Researcher: What surface does this nanobody cover on its target, a DUF2185 domain-containing protein from Gammaproteobacteria?

Target: MHTHLYKKEDWPFDFSDDTLAVTTKYVMNGERPIVEVLHWDDGGWQFMCNSTNDSDDGMVICMGCIFEKFPWISRFKELKSGYLSFYEIESGEWVIQEIE

Starting binder: EVQLVESGGGVVQPGGSLRLSCVASRITSRLLLMAWYRQTPGNQRDWLATIIGEDITRYADSVKGRFTVSRDNAKNTVYLQMNSLRPEDTALYYCRDGFNLYWGQGTLVTVSS

Backbone model:
């Protein structure tokens, strides 16, 4: 059973924190920042550095593990399924668009 | 660049079964996040099933209990087993690589008496 350091009332999403997400080893080891967040139609989440296209660099973890390391992802609680948000360097803004 | 090729579509009677395959070419790494969708003319693609990692699966309510997604790592292939097929399952079926955001070209399934 996996436990987290954050308090349960601090969990910002309306789904269980054991909901699975896909990310990269570079995000989780702190080498590269999250620059794209996807909320899939199947309810899954994805947090990408977009510095690799090799899925051997990919990881499956729980949303709670991502939130524990990157609590600022709470900003995406309103990101609806079927949508992604990416960080636009030139504007310094997170832009929302439909996946596809 | 990943290329996804679906196969196994065809014409089947209601109540029948088909097994679709999605083969990933030019890939040396594992198929981490793969999904099946279908599309009828004039409509958006509908999500059907997802396989994550080795054996974690999710299904849309419309197909749960009838469709099963699975994988064969040795062949870099993902399957969609479709049982108890109905006329409303008639569609173009696509696989998708969710890690790299690629679509296959689709394979046609027609369910008719």
């Amino acid at each position: 059973m996996h436990t987290h350091l954050y308090k349960k009332e601090d969990w910002p999403f309306d789904f269980s924190d054991d909901t699975l997400a896909v990310t990269t080893k570079y995000v989780m080891n702190g080498e590269r920042p999250i620059v794209e967040v996807l909320h899939w139609d199947d309810g899954g989440w994805q947090f990408m550095c977009n510095s690799t296209n090799d899925s051997d660099d990919g990881m499956v973890i729980c949303m709670g593990c991502i939130f524990e390391k990157f609590p600022w992802i709470s900003r995406f609680k309103e990101l609806k399924s079927g949508y992604l948000s990416f960080y636009e360097i030139e504007s310094g803004e997170w832009v929302i668009q439909e996946i596809e | 660049e990943v290329q996804l090729v679906e196969s196994g579509g065809g014409v089947v009677q209601p109540g029948g079964s088909l097994r679709l395959s999605c083969v990933a070419s030019r890939i040396t790494s594992r198929l981490l996040l793969m999904a099946w969708y279908r599309q009828t003319p004039g409509n958006q693609r509908d999500w059907l099933a997802t396989i994550i990692g080795e054996d974690i699966t999710r299904y849309a309510d419309s197909v749960k209990g009838r469709f099963t997604v699975s994988r064969d790592n040795a062949k870099n292939t993902v399957y969609l087993q479709m049982n108890s097929l109905r006329p409303e399952d008639t569609a173009l079926y696509y696989c998708r690589d969710g890690f790299n955001l690629y679509w296959g070209q689709g394979t046609l399934v027609t369910v008719s008496s």

Modeller: It covers strands bearing hydrophobic side chains, an acidic loop, and another acidic stretch running into a short helix. All structures and binding outcomes here are computed, not measured. Numbering is sequential along each chain, without an antibody scheme, and the parent is the best design so far.

Researcher: Binder Ser29, in CDR1, hydrogen-bonds to target Asp54. I'm deciding whether to order S29D. Does it bind better or worse than the parent?

Modeller: Far worse; predicted binding drops sharply, and no reliable pose emerges. The site probably suits a small, neutral hydrogen-bond donor, whereas aspartate brings negative charge toward target Asp54 and Asp56.

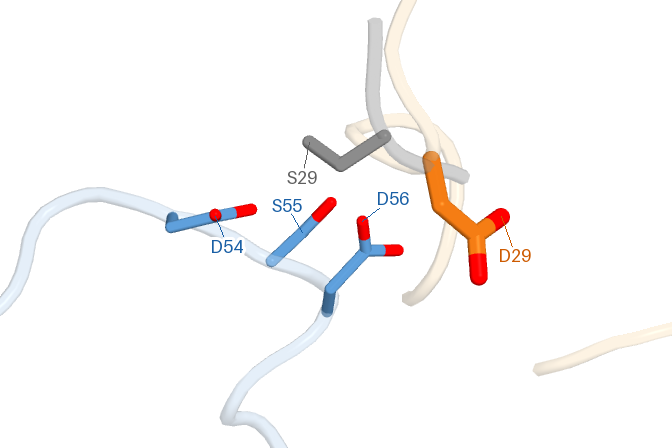
S29D, with the old side chain in gray, the new one in orange, and target Asp54, Ser55 and Asp56 in blue. Dashes in these pictures mark polar contacts in a single prediction; the text counts only contacts that most of the models share.

Researcher: In the binder, CDR1's Leu33 grazes target Val22, Trp40 and Gln46. CDR3's Asn100 packs against target Asn53 and hydrogen-bonds to its backbone, while Leu101 rests on target Leu38 and Trp40. Do L33Y, N100H and L101N together enhance binding?

Modeller: Yes, they enhance predicted binding, and this becomes the parent. Tyr33 lies against target Val22, Trp40 and Asp42, hydrogen-bonding to the last. His100 preserves the old contacts, Asn101 only brushes target Trp40, and binder Arg58 stops packing against target Asp42. Tyrosine's ring and hydroxyl plausibly suit this boundary between hydrophobic and acidic surface, but no substitution can take sole credit.

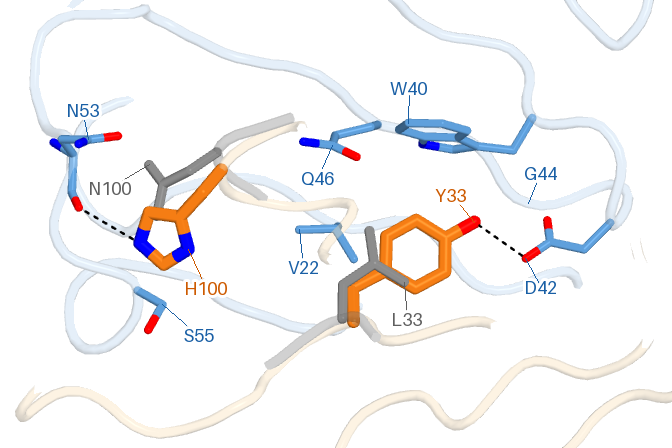
L33Y and N100H, with target residues including Val22, Trp40, Asp42 and Asn53.

Researcher: Binder Ser29 contacts target Asp54 through Asp56, and binder Leu32 covers target Gly58 and Val60. CDR3's Phe99 nestles among target Val22, Thr24, Met48, Asp54, Ser55 and Gly58. Could S29R, L32I and F99L weaken the interaction?

Modeller: Yes, they are predicted to weaken it greatly, leaving no trustworthy pose. Crowding at position 29 or losing the broad aromatic ring could be responsible, though the effects can't be separated.

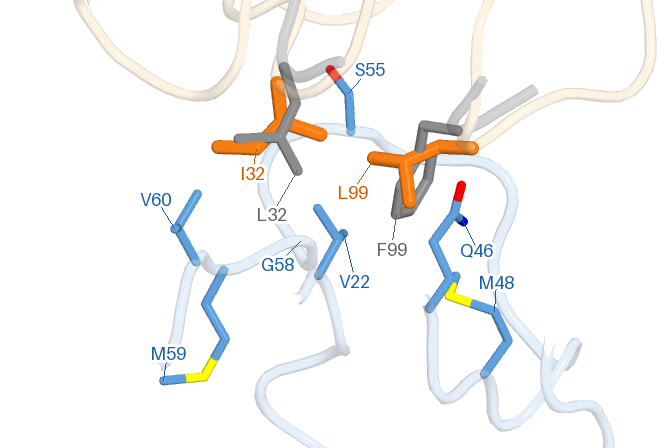
F99L and L32I, with target residues including Val22, Met48, Gly58 and Val60.

Researcher: Binder Arg30 hydrogen-bonds through its backbone to target Ser55 and Asp56, and also bonds to target Gly58's backbone. In CDR2, Ile56 touches target Leu20 and Arg58 bonds to target Asp42's backbone. Is a design with R30L, I56V and R58K better or worse?

Modeller: Neither; predicted binding is about the same, so the parent stays. Val56 and Lys58 retain those contacts, as conservative replacements often do, while Leu30 keeps only the bond to target Ser55. Binder Ser29 loses its bond to target Asp54, perhaps offset by binder Ile52 reaching target Leu20.

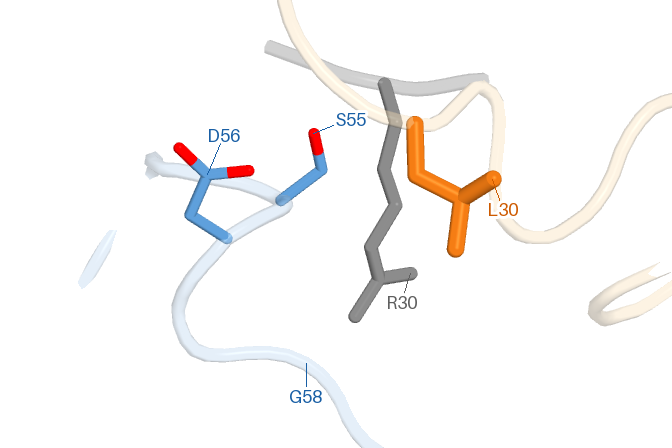
R30L, with target Ser55, Asp56 and Gly58.

Researcher: CDR1's Thr28 scarcely reaches target Asp56. Does T28I enhance binding?

Modeller: Yes, modelled binding improves, and T28I is carried forward. Ile28 merely skims target Ser55, so its own contacts don't explain the gain. Binder Ser29 gains a bond to target Asp56's backbone, while binder Arg30 trades its bond to that residue for packing against target Ser55. Framework Tyr37 replaces Trp47 in packing against target Asp41. The loop may simply settle more favorably.

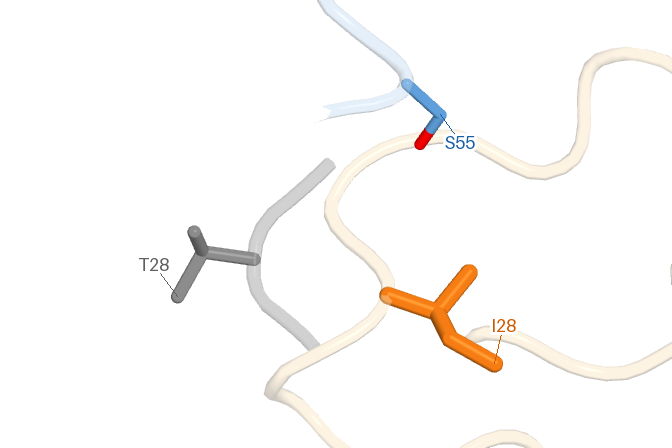
T28I beside target Ser55, with the old binder laid onto the new pose.

Researcher: Binder Ile52 sits on target Leu20, Val22 and Val60. In CDR3, Gly98's backbone bonds to target Gln46, and His100 engages target Asn53. Could I52A, G98A and H100P weaken the interaction?

Modeller: Yes, weaker binding is expected. Ala52 hardly reaches target Leu20, Ala98 keeps the backbone bond, and Pro100 leaves target Asn53 for Ser55. Binder Ser29 loses its hydrogen bonds, although new contacts form elsewhere. Uncovering the hydrophobic patch is one plausible contributor.

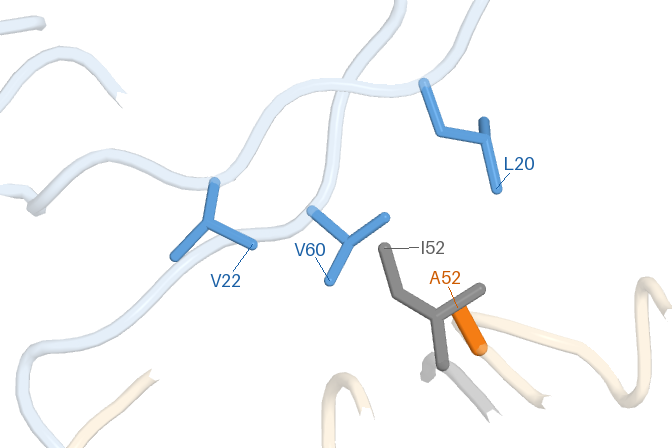
I52A, with target Leu20, Val22 and Val60.

Researcher: Binder Gly98 offers just that backbone bond to target Gln46. Would G98L bind better or worse?

Modeller: Better; computed binding improves, making this the new parent. Leu98 gives up the bond and leans on target Trp40, as binder Asn101 now does, while binder Phe99 loses touch with target Thr24. Covering more of the large indole ring probably outweighs those losses.

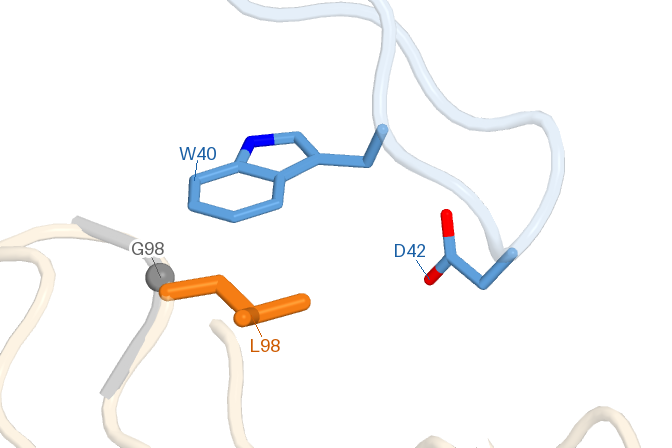
G98L, with target Trp40 and Asp42.

Researcher: Binder Arg30 now packs against target Ser55 and Asp56, with hydrogen bonds to Ser55 and the Gly58 backbone. Does R30H enhance binding?

Modeller: No, predicted binding is essentially unaltered, and the parent stays. His30 keeps the packing and its backbone bond to target Ser55. The Gly58 bond disappears, as does binder Ser29's bond to target Asp56. The backbone may matter more here than the side chain.

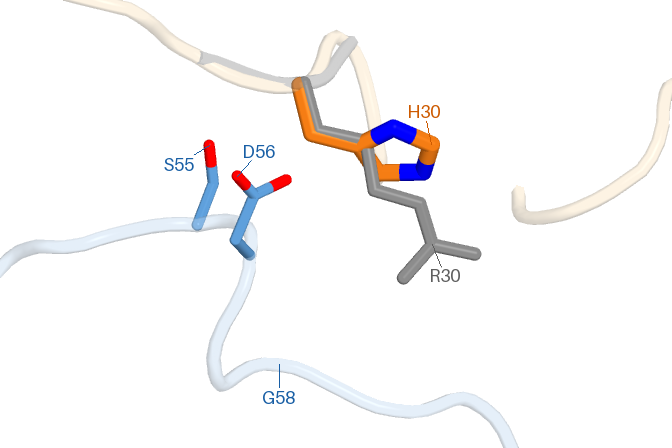
R30H, with target Ser55, Asp56 and Gly58.

Researcher: CDR2's Thr50 touches and hydrogen-bonds to target Asp42. Could T50F weaken the interaction?

Modeller: Yes, severely in the prediction, with no dependable pose. Phenylalanine removes a hydroxyl suited to the carboxylate and probably crowds the acidic loop.

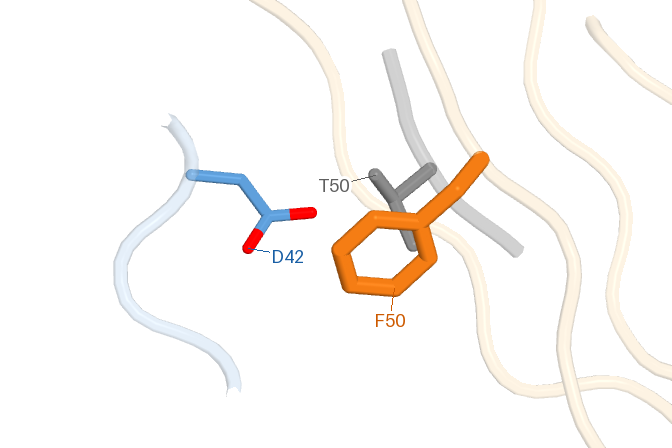
T50F, with target Asp42.

Researcher: Binder Leu32, in CDR1, lies over target Gly58 and Val60. If I order L32R, should I expect better or worse binding?

Modeller: Worse; predicted binding drops. Arg32 leaves that patch to form a salt bridge with target Asp56. Binder Ser29 and Arg30 lose hydrogen bonds, though binder Leu98 gains one to target Gln46. The charge pair apparently can't repay the lost nonpolar packing and disturbed loop.

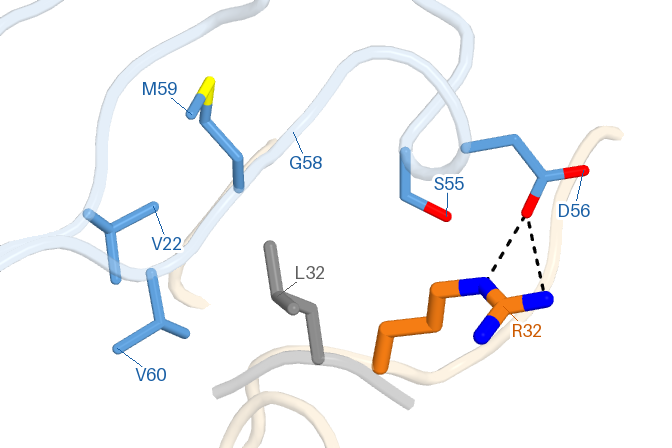
L32R, with target residues including Asp56, Gly58 and Val60.

Researcher: CDR3's Arg96 rests against target Trp40. Does R96F enhance binding?

Modeller: No, it greatly reduces modelled binding. The binder adopts a different pose, with Phe96 against target Tyr87. Arginine against tryptophan can make a cation–pi interaction, which may help hold the parent's orientation.

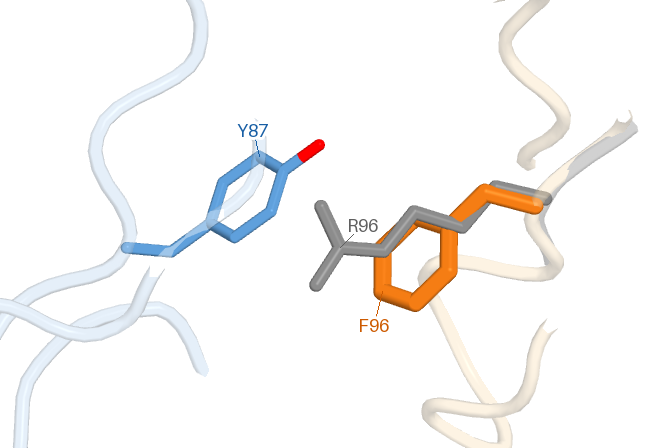
R96F beside target Tyr87, with the old binder laid onto the new pose.

Researcher: CDR2's Gly53 makes glancing contact with target Val60. Could G53A weaken the interaction?

Modeller: Unlikely; it is predicted to stay similar, so the parent remains. Ala53 is just as marginal a contact, suggesting the methyl adds little. Binder Arg58 gains a salt bridge to target Asp42, while binder Ile52 and Phe99 shed some packing.

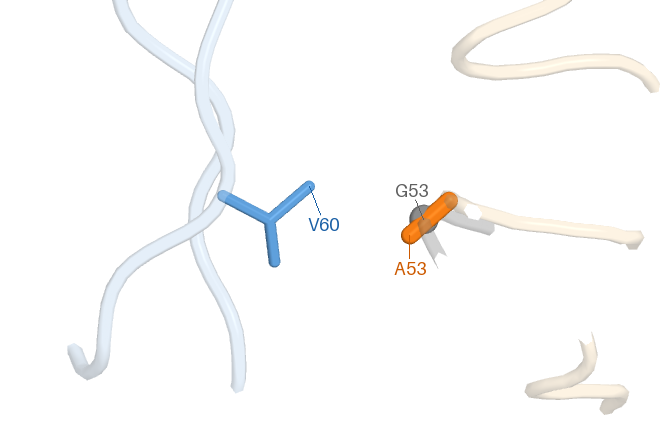
G53A, with target Val60.

Researcher: Binder Leu98 leans on target Trp40. Does L98F bind better or worse?

Modeller: Neither; computed binding is about level, and leucine stays. Phe98 also covers target Trp40 and restores the backbone bond to target Gln46. Either large hydrophobic side chain seems sufficient.

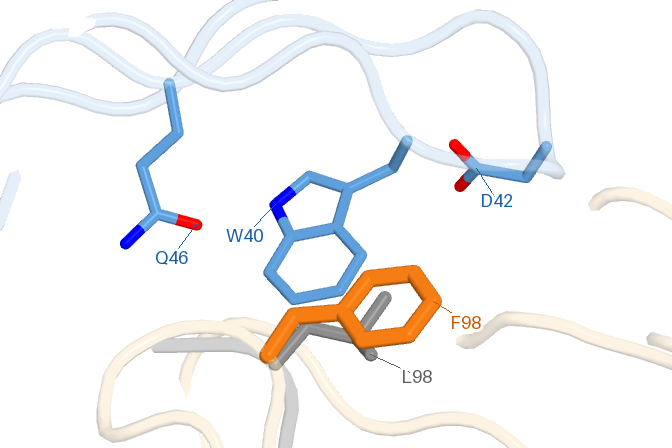
L98F, with target Trp40, Asp42 and Gln46.

Researcher: Binder Ser29 hydrogen-bonds to target Asp54, Ser55 and the Asp56 backbone. Binder Thr50 bonds to target Asp42, and binder Gly53 grazes target Val60. Do S29K, T50V and G53P enhance binding?

Modeller: No, predicted binding falls steeply. Lys29 forms a salt bridge with target Asp54 in place of serine's bonds, and Val50 touches target Asp42 without bonding. Pro53 meets target Val60, but binder Ile52 loses target Val22 and Val60. Both missing hydroxyls and the altered CDR2 packing could contribute.

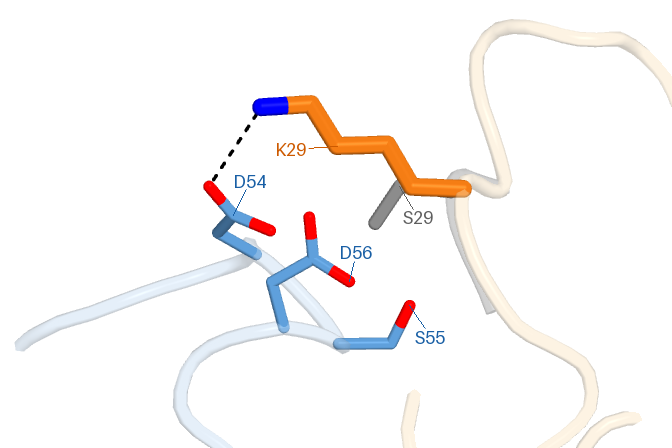
S29K, with target Asp54, Ser55 and Asp56.

Researcher: Binder Arg30 lies along the target's short helix, and binder Asn101 touches target Trp40. Binder Phe99 contacts target Val22, Gln46, Met48, Asp54, Ser55 and Gly58. Could R30Y, F99L and N101L weaken the interaction?

Modeller: Yes, a large loss is predicted. Tyr30 keeps only the backbone bond to target Ser55, Leu99 reaches only target Met48, and Leu101 still touches target Trp40. Binder Ser29 also loses bonds. The shrunken footprint at position 99 is a reasonable suspect, though F99L is not isolated.

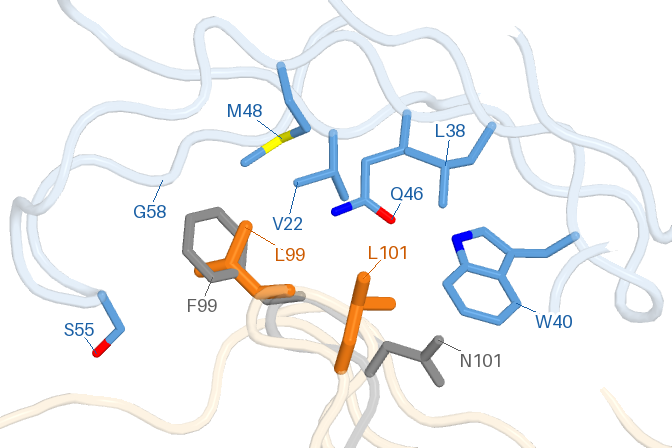
F99L and N101L, with target residues including Val22, Trp40 and Met48.

Researcher: Binder Asn101 sits against target Trp40. Is N101M better or worse?

Modeller: Neither; expected binding is about the same, and the parent stands. Met101 reaches target Leu38 as well as Trp40, and binder His100 adds contact with target Ser55. Extra packing here apparently brings little benefit.

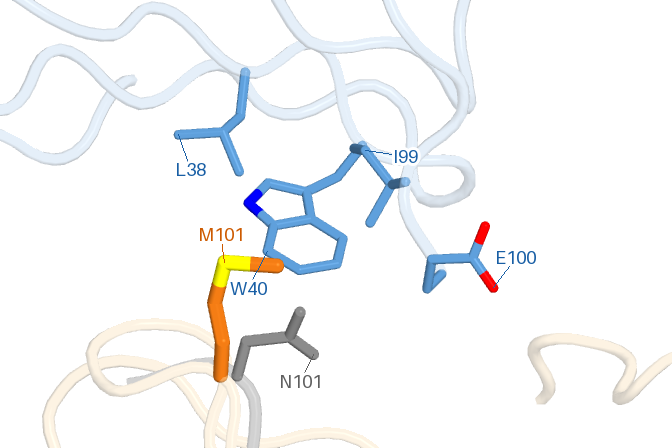
N101M, with target Leu38, Trp40, Ile99 and Glu100.

Researcher: Which design is best overall?

Modeller: The one carrying T28I, L33Y, G98L, N100H and L101N. It is predicted to bind far better than the start, with a confidently modelled interface.

Its sequence: EVQLVESGGGVVQPGGSLRLSCVASRIISRLLYMAWYRQTPGNQRDWLATIIGEDITRYADSVKGRFTVSRDNAKNTVYLQMNSLRPEDTALYYCRDLFHNYWGQGTLVTVSS

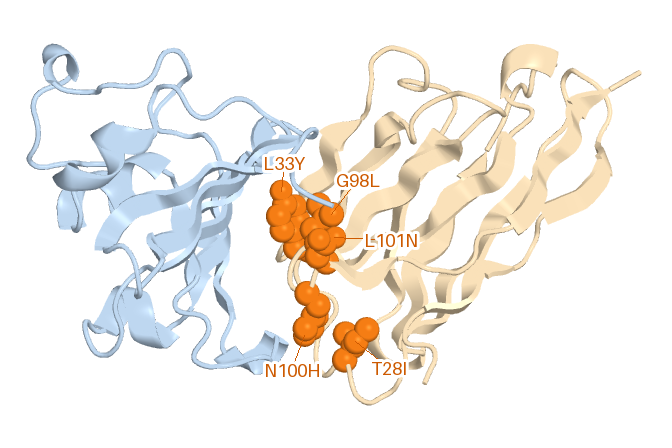
The whole final complex, with the target pale blue, the binder pale orange, and side chains that differ from the start as orange spheres.

Researcher: What does this target want from a binder?

Modeller: The predictions favor hydrophobic cover on the strands and neutral hydrogen-bond donors beside the acids. Around target Trp40, they favor binder Arg96 and a large hydrophobic residue, leucine or phenylalanine, at 98. Binder Leu32, Ile52 and Phe99 cover the patch formed by target Leu20, Val22, Met48 and Val60. Hydroxyls on binder Tyr33 and Thr50 meet target Asp42, while small Ser29 on the binder meets target Asp54 through Asp56. The evidence for positions 33, 52 and 99 comes only from combined substitutions. Isoleucine is favored at binder position 28, perhaps indirectly, and positions 30, 53, 56, 58 and 101 tolerate some change.

The predictions disfavor charge at binder position 29, arginine at 32, and phenylalanine at 50 or 96. Acidic as this surface is, designs that gain a salt bridge while giving up close packing and hydrogen bonds are predicted to bind less well.